# Side-chain edits to a minibinder against a hemerythrin-like domain-containing protein

This site on a hemerythrin-like domain-containing protein poses a mixed chemical problem. Leucines and isoleucines lie among histidines, amides and charged residues of both signs, so a binder has to cover nonpolar surface without stranding polar groups or crowding like charges. All structures and changes in binding described here were computed, and none was checked by experiment.

Target sequence: MKRTKQLQPLSRQHHLGLNLSHHAKECGDNPEEITKHWQILTSYLADMHEHFRIEDNLIVNALLPYQSANPEVASVLATLEKQHRLLYELTTNSDDKITVIQVRKLATSLYDHIRFEERELYPIVGKYLTEEELDAIYKASPDDIKHIDEQR

Starting minibinder, 87 residues: MSPIQIFAAIFRRLDEIEDEDERDRVAFKFNKLYAKLKSAGKSKEEQKEKLKQLLISEGVKFKDYDKLLDEIFNILDQDPDYYKFLQ

Each trial was made on the current lead, initially the starting design, and compared with it.

## Trial 1: I4F and D21E

I4F with D21E ranked lower. In the binder, I4 on helix 1 had nestled among target Q13, L16, Y44 and M48, while D21 on helix 2 formed salt bridges with target R115 and R119. The variant could not be placed reliably, leaving the cause open.

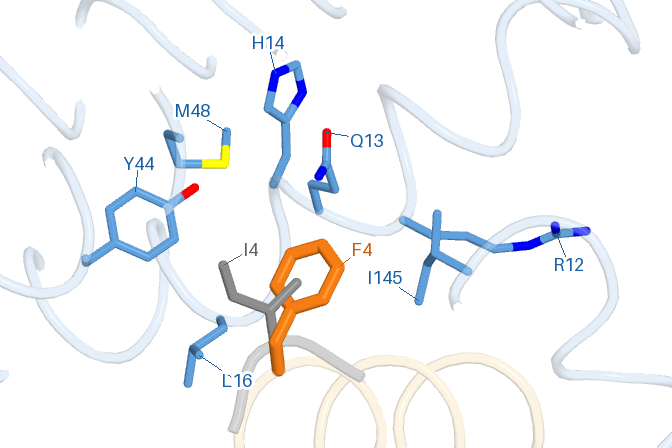
I4F near target Q13, L16, Y44 and M48, with the old side chain gray, the new one orange and target residues blue. These views use one predicted model apiece and draw its polar contacts as dashes; the description keeps to bonds found in a majority of the models.

## Trial 2: I4W and R12W

Predicted affinity fell with I4W and R12W. Binder R12 had paired with target D149, though close to the positive target residues R12 and R152. No dependable pose emerged; the bulky indoles may have been hard to accommodate.

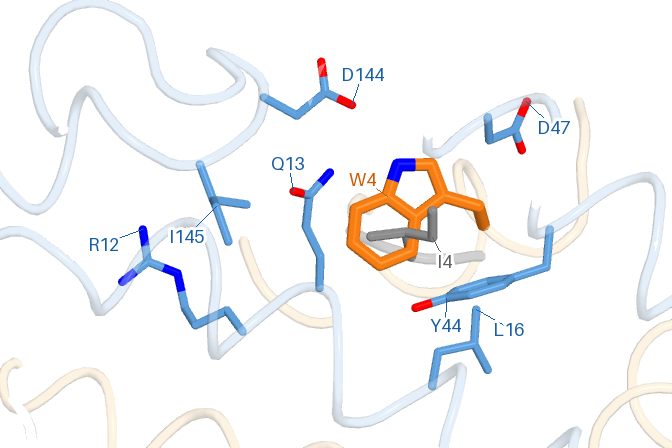
I4W beside target Q13, L16 and Y44.

## Trial 3: A8L and F28L

A8L with F28L ranked about the same and was not kept. Binder L8 touched target R12, as alanine had, while binder position 28 moved from target L18 and N19 to H15. The pose shifted, apparently exchanging contacts of similar worth.

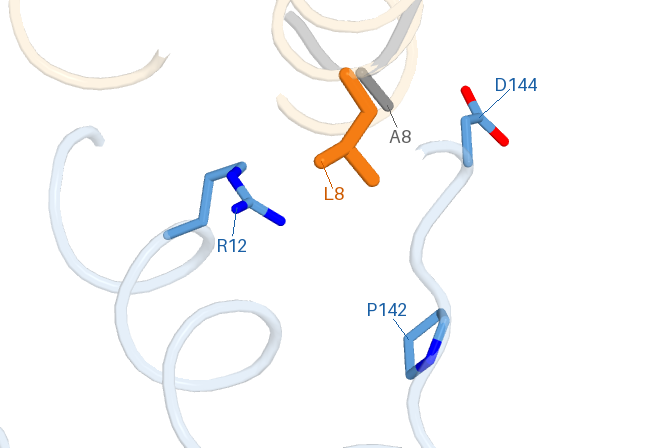
A8L near target R12, P142 and D144, with the old binder overlaid on the new pose.

## Trial 4: R12E and F28Y

R12E with F28Y was predicted to bind far more tightly and became the current lead. Binder E12 formed a salt bridge with target R152, where arginine had faced a like charge. Binder Y28 lay against target N19 and H23 instead of L18 and N19. Turning repulsion into attraction is a plausible explanation, but the pose shifted and neither edit was tested alone.

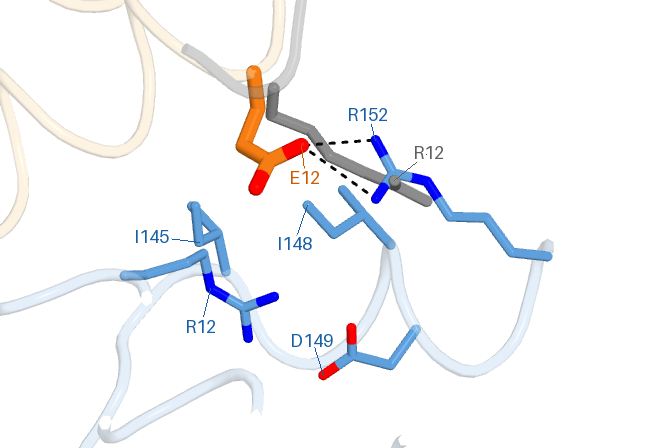
Binder R12E among target R12, I148, D149 and R152.

## Trial 5: F85L

F85L left predicted affinity essentially unchanged, and F85 stayed. On binder helix 5, leucine still reached target I40 but lost L16 and L20. Gains elsewhere, including a salt bridge from binder E12 to target R12, may have compensated.

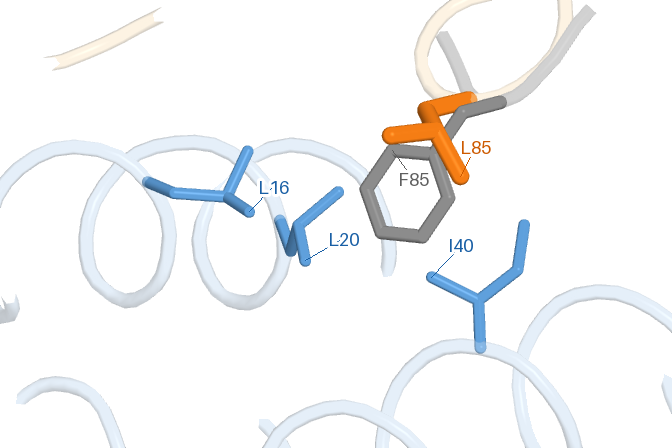
F85L near target L16, L20 and I40, with the old binder overlaid on the new pose.

## Trial 6: F7H and D24H

F7H with D24H was far inferior by the score. Binder H7 kept the phenylalanine's contacts with target H15, L16 and N19 and added a hydrogen bond to the H15 backbone. Binder H24 touched target H15 and L18 but lacked the aspartate's hydrogen bond to H15. The new bond may not have repaid the cost of burying polar rings.

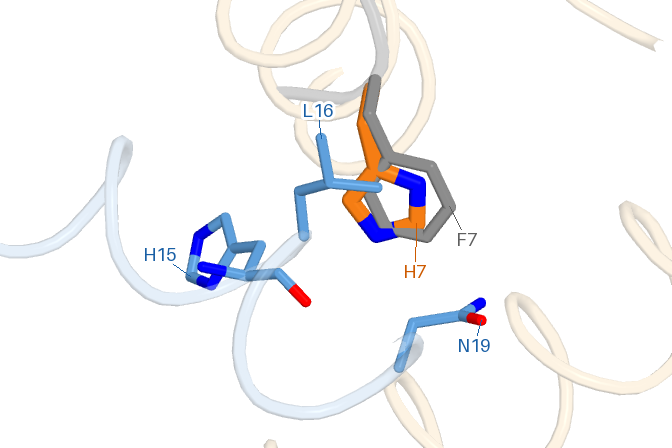
F7H against target H15, L16 and N19.

## Trial 7: F11E and D24Q

Together, F11E and D24Q ranked far lower. Binder E11 stayed against target H15 and gained a hydrogen bond to it, while binder Q24 traded the aspartate's bond to H15 for a backbone hydrogen bond with target N19. Replacing an aromatic cover with a carboxylate may have carried a desolvation cost.

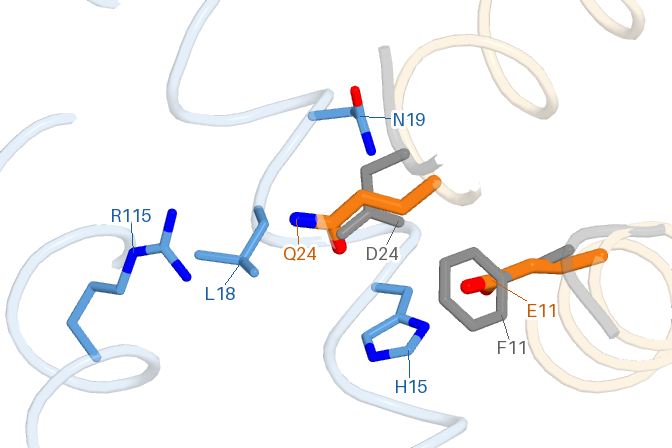
D24Q and F11E around target H15, L18 and N19.

## Trial 8: S2V and F7L

S2V with F7L was computed to be highly unfavorable. Binder S2, in the opening loop, had no steady partner, whereas F7 had covered target H15, L16 and N19. That makes F7L the likelier cause, but there was no trustworthy pose to check.

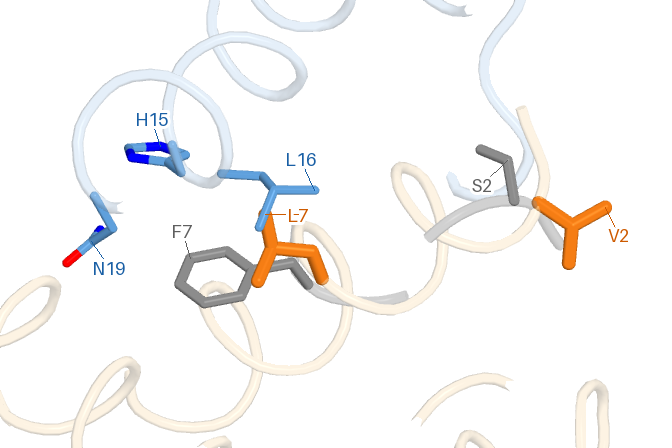
F7L and S2V overlaid on the earlier design's pose, with target H15, L16 and N19.

## Trial 9: M1L and E20G

The M1L and E20G variant was predicted to bind more weakly. The binder's first residue moved from target D144 to I148, and G20 gave up the glutamate's salt bridge to target R3. Glycine may also have loosened binder helix 2.

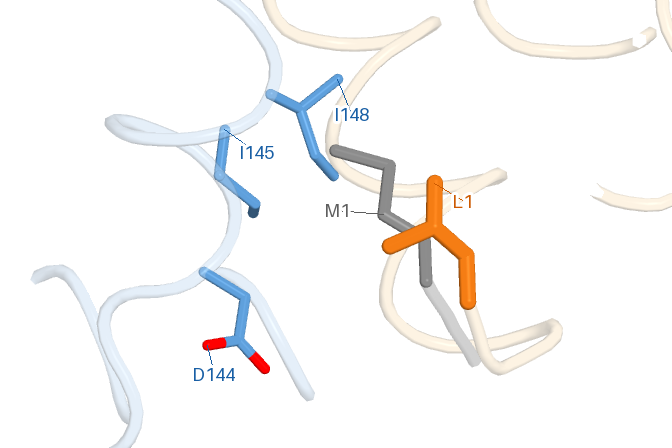
M1L beside target D144, I145 and I148.

## Trial 10: S2N and E12D

With S2N and E12D, predicted affinity fell sharply. Binder position 2 still made no lasting contact. Binder D12 kept the salt bridge to target R152, but no longer rested on target R12 and I148 and sat near the negative D149. The shorter side chain probably positioned its charge less well.

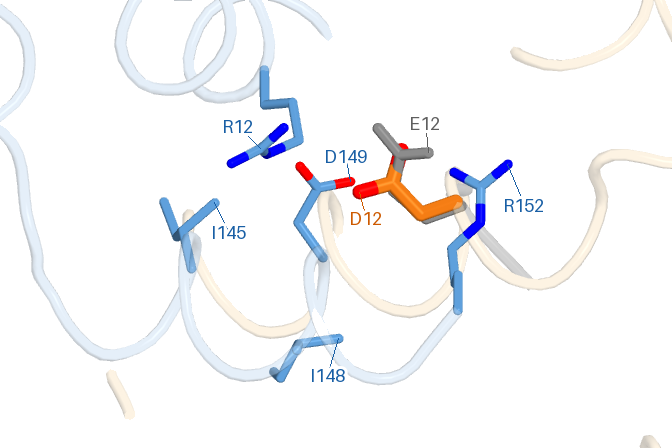
E12D among target R12, I148, D149 and R152.

## Trial 11: D24H

D24H alone ranked far lower. Like aspartate, the histidine hydrogen-bonded to target H15, and it also touched L18. Binder E20 lost its salt bridge to target R3, but binder D21 gained one to target R119. These contacts do not readily explain so large a drop.

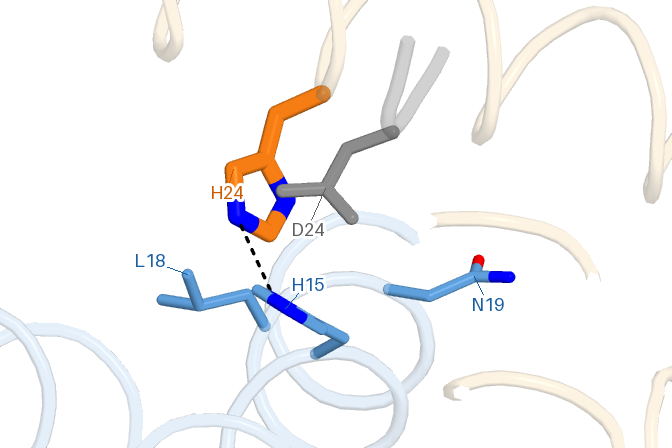
D24H next to target H15, L18 and N19.

## Trial 12: Q5A and D24A

Q5A with D24A was inferior by the score. Binder A5 touched target D144 and I145 but could not make the glutamine's hydrogen bond to the D144 backbone. Binder A24 lost the bond to target H15 and only grazed N19. Either missing bond could have mattered.

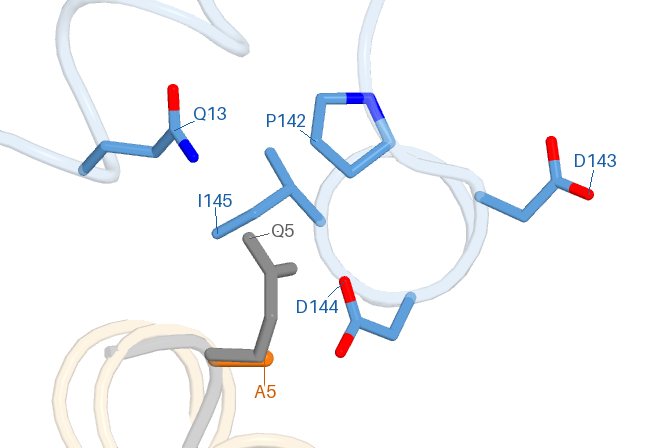
Q5A near target D143, D144 and I145.

## Trial 13: F7Q and D24H

F7Q with D24H ranked higher, and both edits entered the current lead. Binder Q7 stayed on target H15 and L16 but released N19. In a shifted pose, binder H24 left target H15, lay against L18 and hydrogen-bonded to H22.

D24H had ranked far lower alongside either F7 or H7, so its effect depended on position 7. Perhaps flexible glutamine allowed a placement that the rings obstructed. F7Q was not tested with D24.

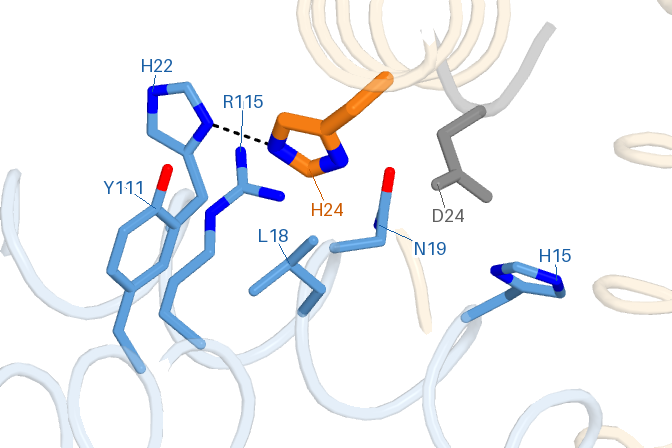
D24H with target H15, L18, N19 and H22.

## Trial 14: I4L and R13K

I4L with R13K was predicted to bind much more weakly. Binder L4 kept target Q13, L16 and Y44 and added D47 and M48. Binder R13 had formed a salt bridge with target D149 and leaned on R152, whereas K13 found no stable partner. Losing the guanidinium group or changing the branching at position 4 may have outweighed the added packing.

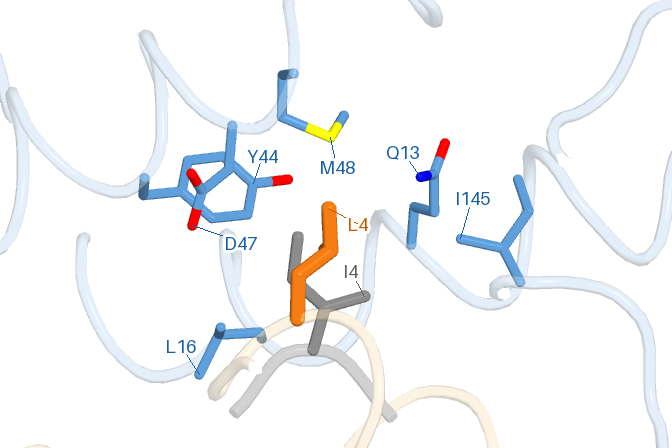
I4L among target Q13, L16, Y44, D47 and M48.

## Trial 15: Q7L and D21R

Q7L with D21R was computed to be strongly unfavorable, and its binding mode was uncertain. Binder Q7 had rested on target H15 and L16, and binder D21 had paired with target R115 and R119. An arginine facing those arginines would be expected to repel them, although leucine may also have contributed.

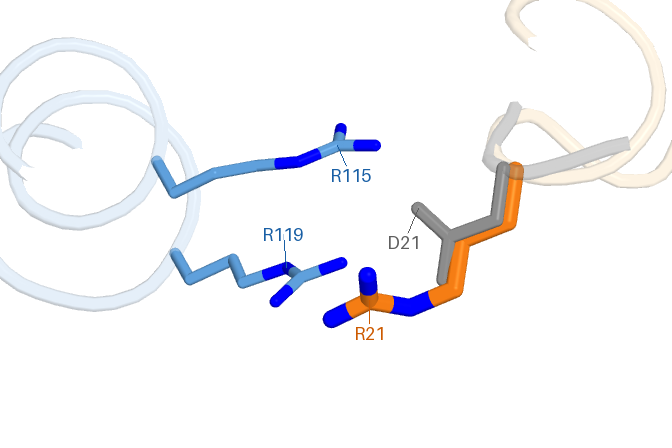
D21R overlaid on the earlier design's pose, near target R115 and R119.

## Trial 16: I4H and R13N

Predicted affinity fell steeply with I4H and R13N. The edits put a polar ring where isoleucine had met target Q13, L16 and Y44, and removed the charge that paired with target D149. Either could have hurt, but no reliable complex was obtained.

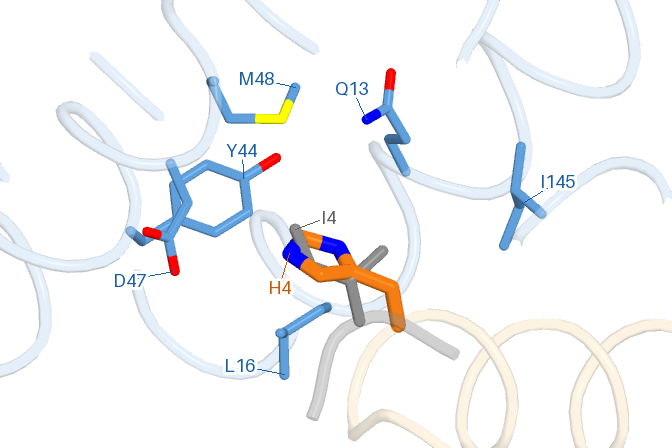
I4H near target Q13, L16 and Y44.

## Trial 17: L86F

L86F raised predicted affinity and was carried forward. On binder helix 5, L86 had offered only a backbone hydrogen bond to target H23, whereas F86 lay across N19, L20 and H23. Neighboring binder F85 also gained contact with target L20. The broader ring probably covered this partly nonpolar surface more fully.

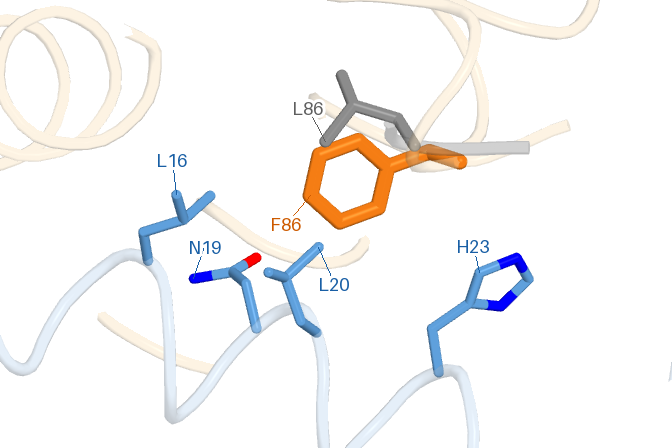
L86F against target N19, L20 and H23.

## Trial 18: R13N and D15W

R13N with D15W ranked lower than the current lead. Binder R13 and loop residue D15 had formed salt bridges with target D149 and R152, respectively. Neither replacement held a contact, suggesting that the complementary charges had been useful.

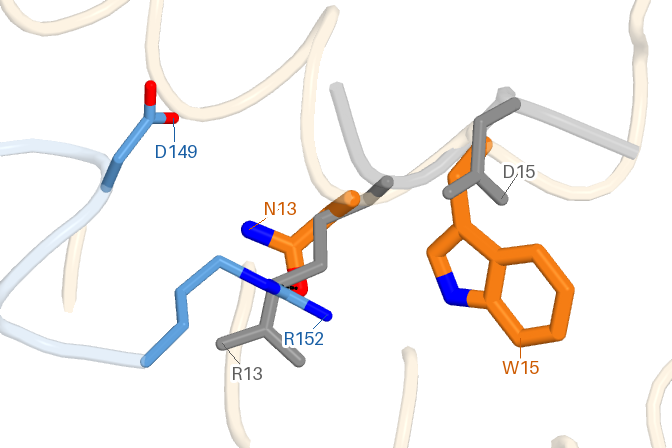
R13N and D15W with target D149 and R152.

## Trial 19: I4T and Q5M

I4T with Q5M was predicted to bind more weakly. The smaller binder T4 kept target Q13 but lost L16 and Y44. Binder M5 still touched target D144 and I148, without the glutamine's hydrogen bond to the D144 backbone. Both losses plausibly contributed.

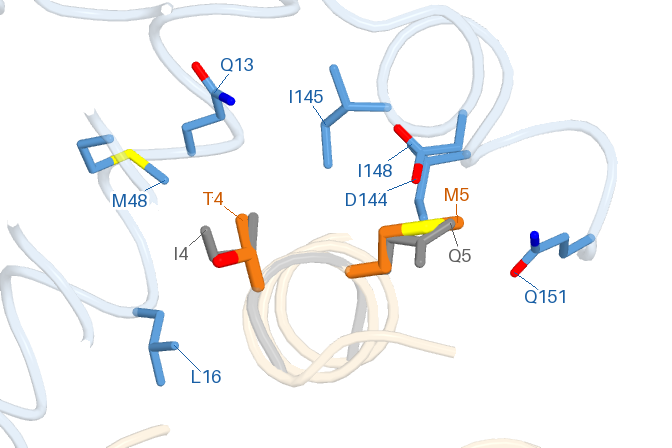
I4T and Q5M near target Q13, L16, D144 and I148.

## The overall best design

The trial 17 design, carrying F7Q, R12E, D24H, F28Y and L86F, ranked highest. It stood far above the start, with a confidently predicted interface.

Final sequence: MSPIQIQAAIFERLDEIEDEDERHRVAYKFNKLYAKLKSAGKSKEEQKEKLKQLLISEGVKFKDYDKLLDEIFNILDQDPDYYKFFQ

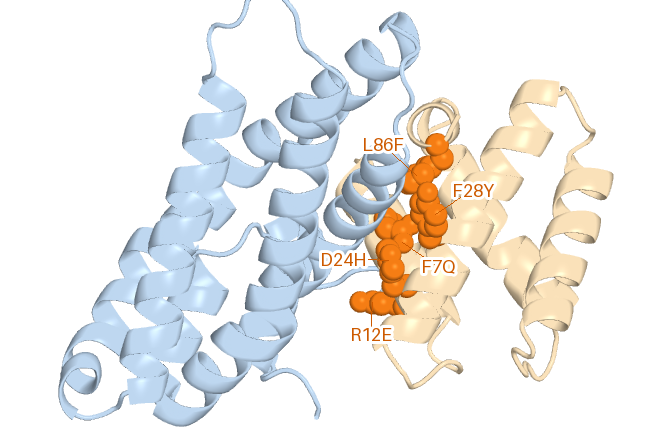
The whole final complex, with the target pale blue, the binder pale orange and side chains that differ from the start as orange spheres.

## What this target wants from a binder

On binder helix 1, the predictions favored isoleucine at position 4 against target Q13, L16 and Y44, glutamine at 5 to reach the target D144 backbone, and phenylalanine at 11 over target H15. They also favored complementary charges: binder E12 with target R12 and R152, binder R13 with target D149, and binder loop residue D15 with target R152.

On helix 2, they favored aspartate at 21 facing target R115 and R119, and tyrosine at 28 lying on target N19, H22 and H23 while bonding to E26. Histidine at 24, bonded to target H22, was favored only with glutamine at 7. On helix 5, phenylalanine at 86 was preferred over leucine for covering target N19, L20 and H23, while position 85 tolerated leucine.

The predictions argued against reshaping binder I4, shortening E12, placing a charge at 11, reversing the charge at 21, or removing the salt bridges at 13 and 15. Those edits all came in pairs, so each warning about a single position remains an inference.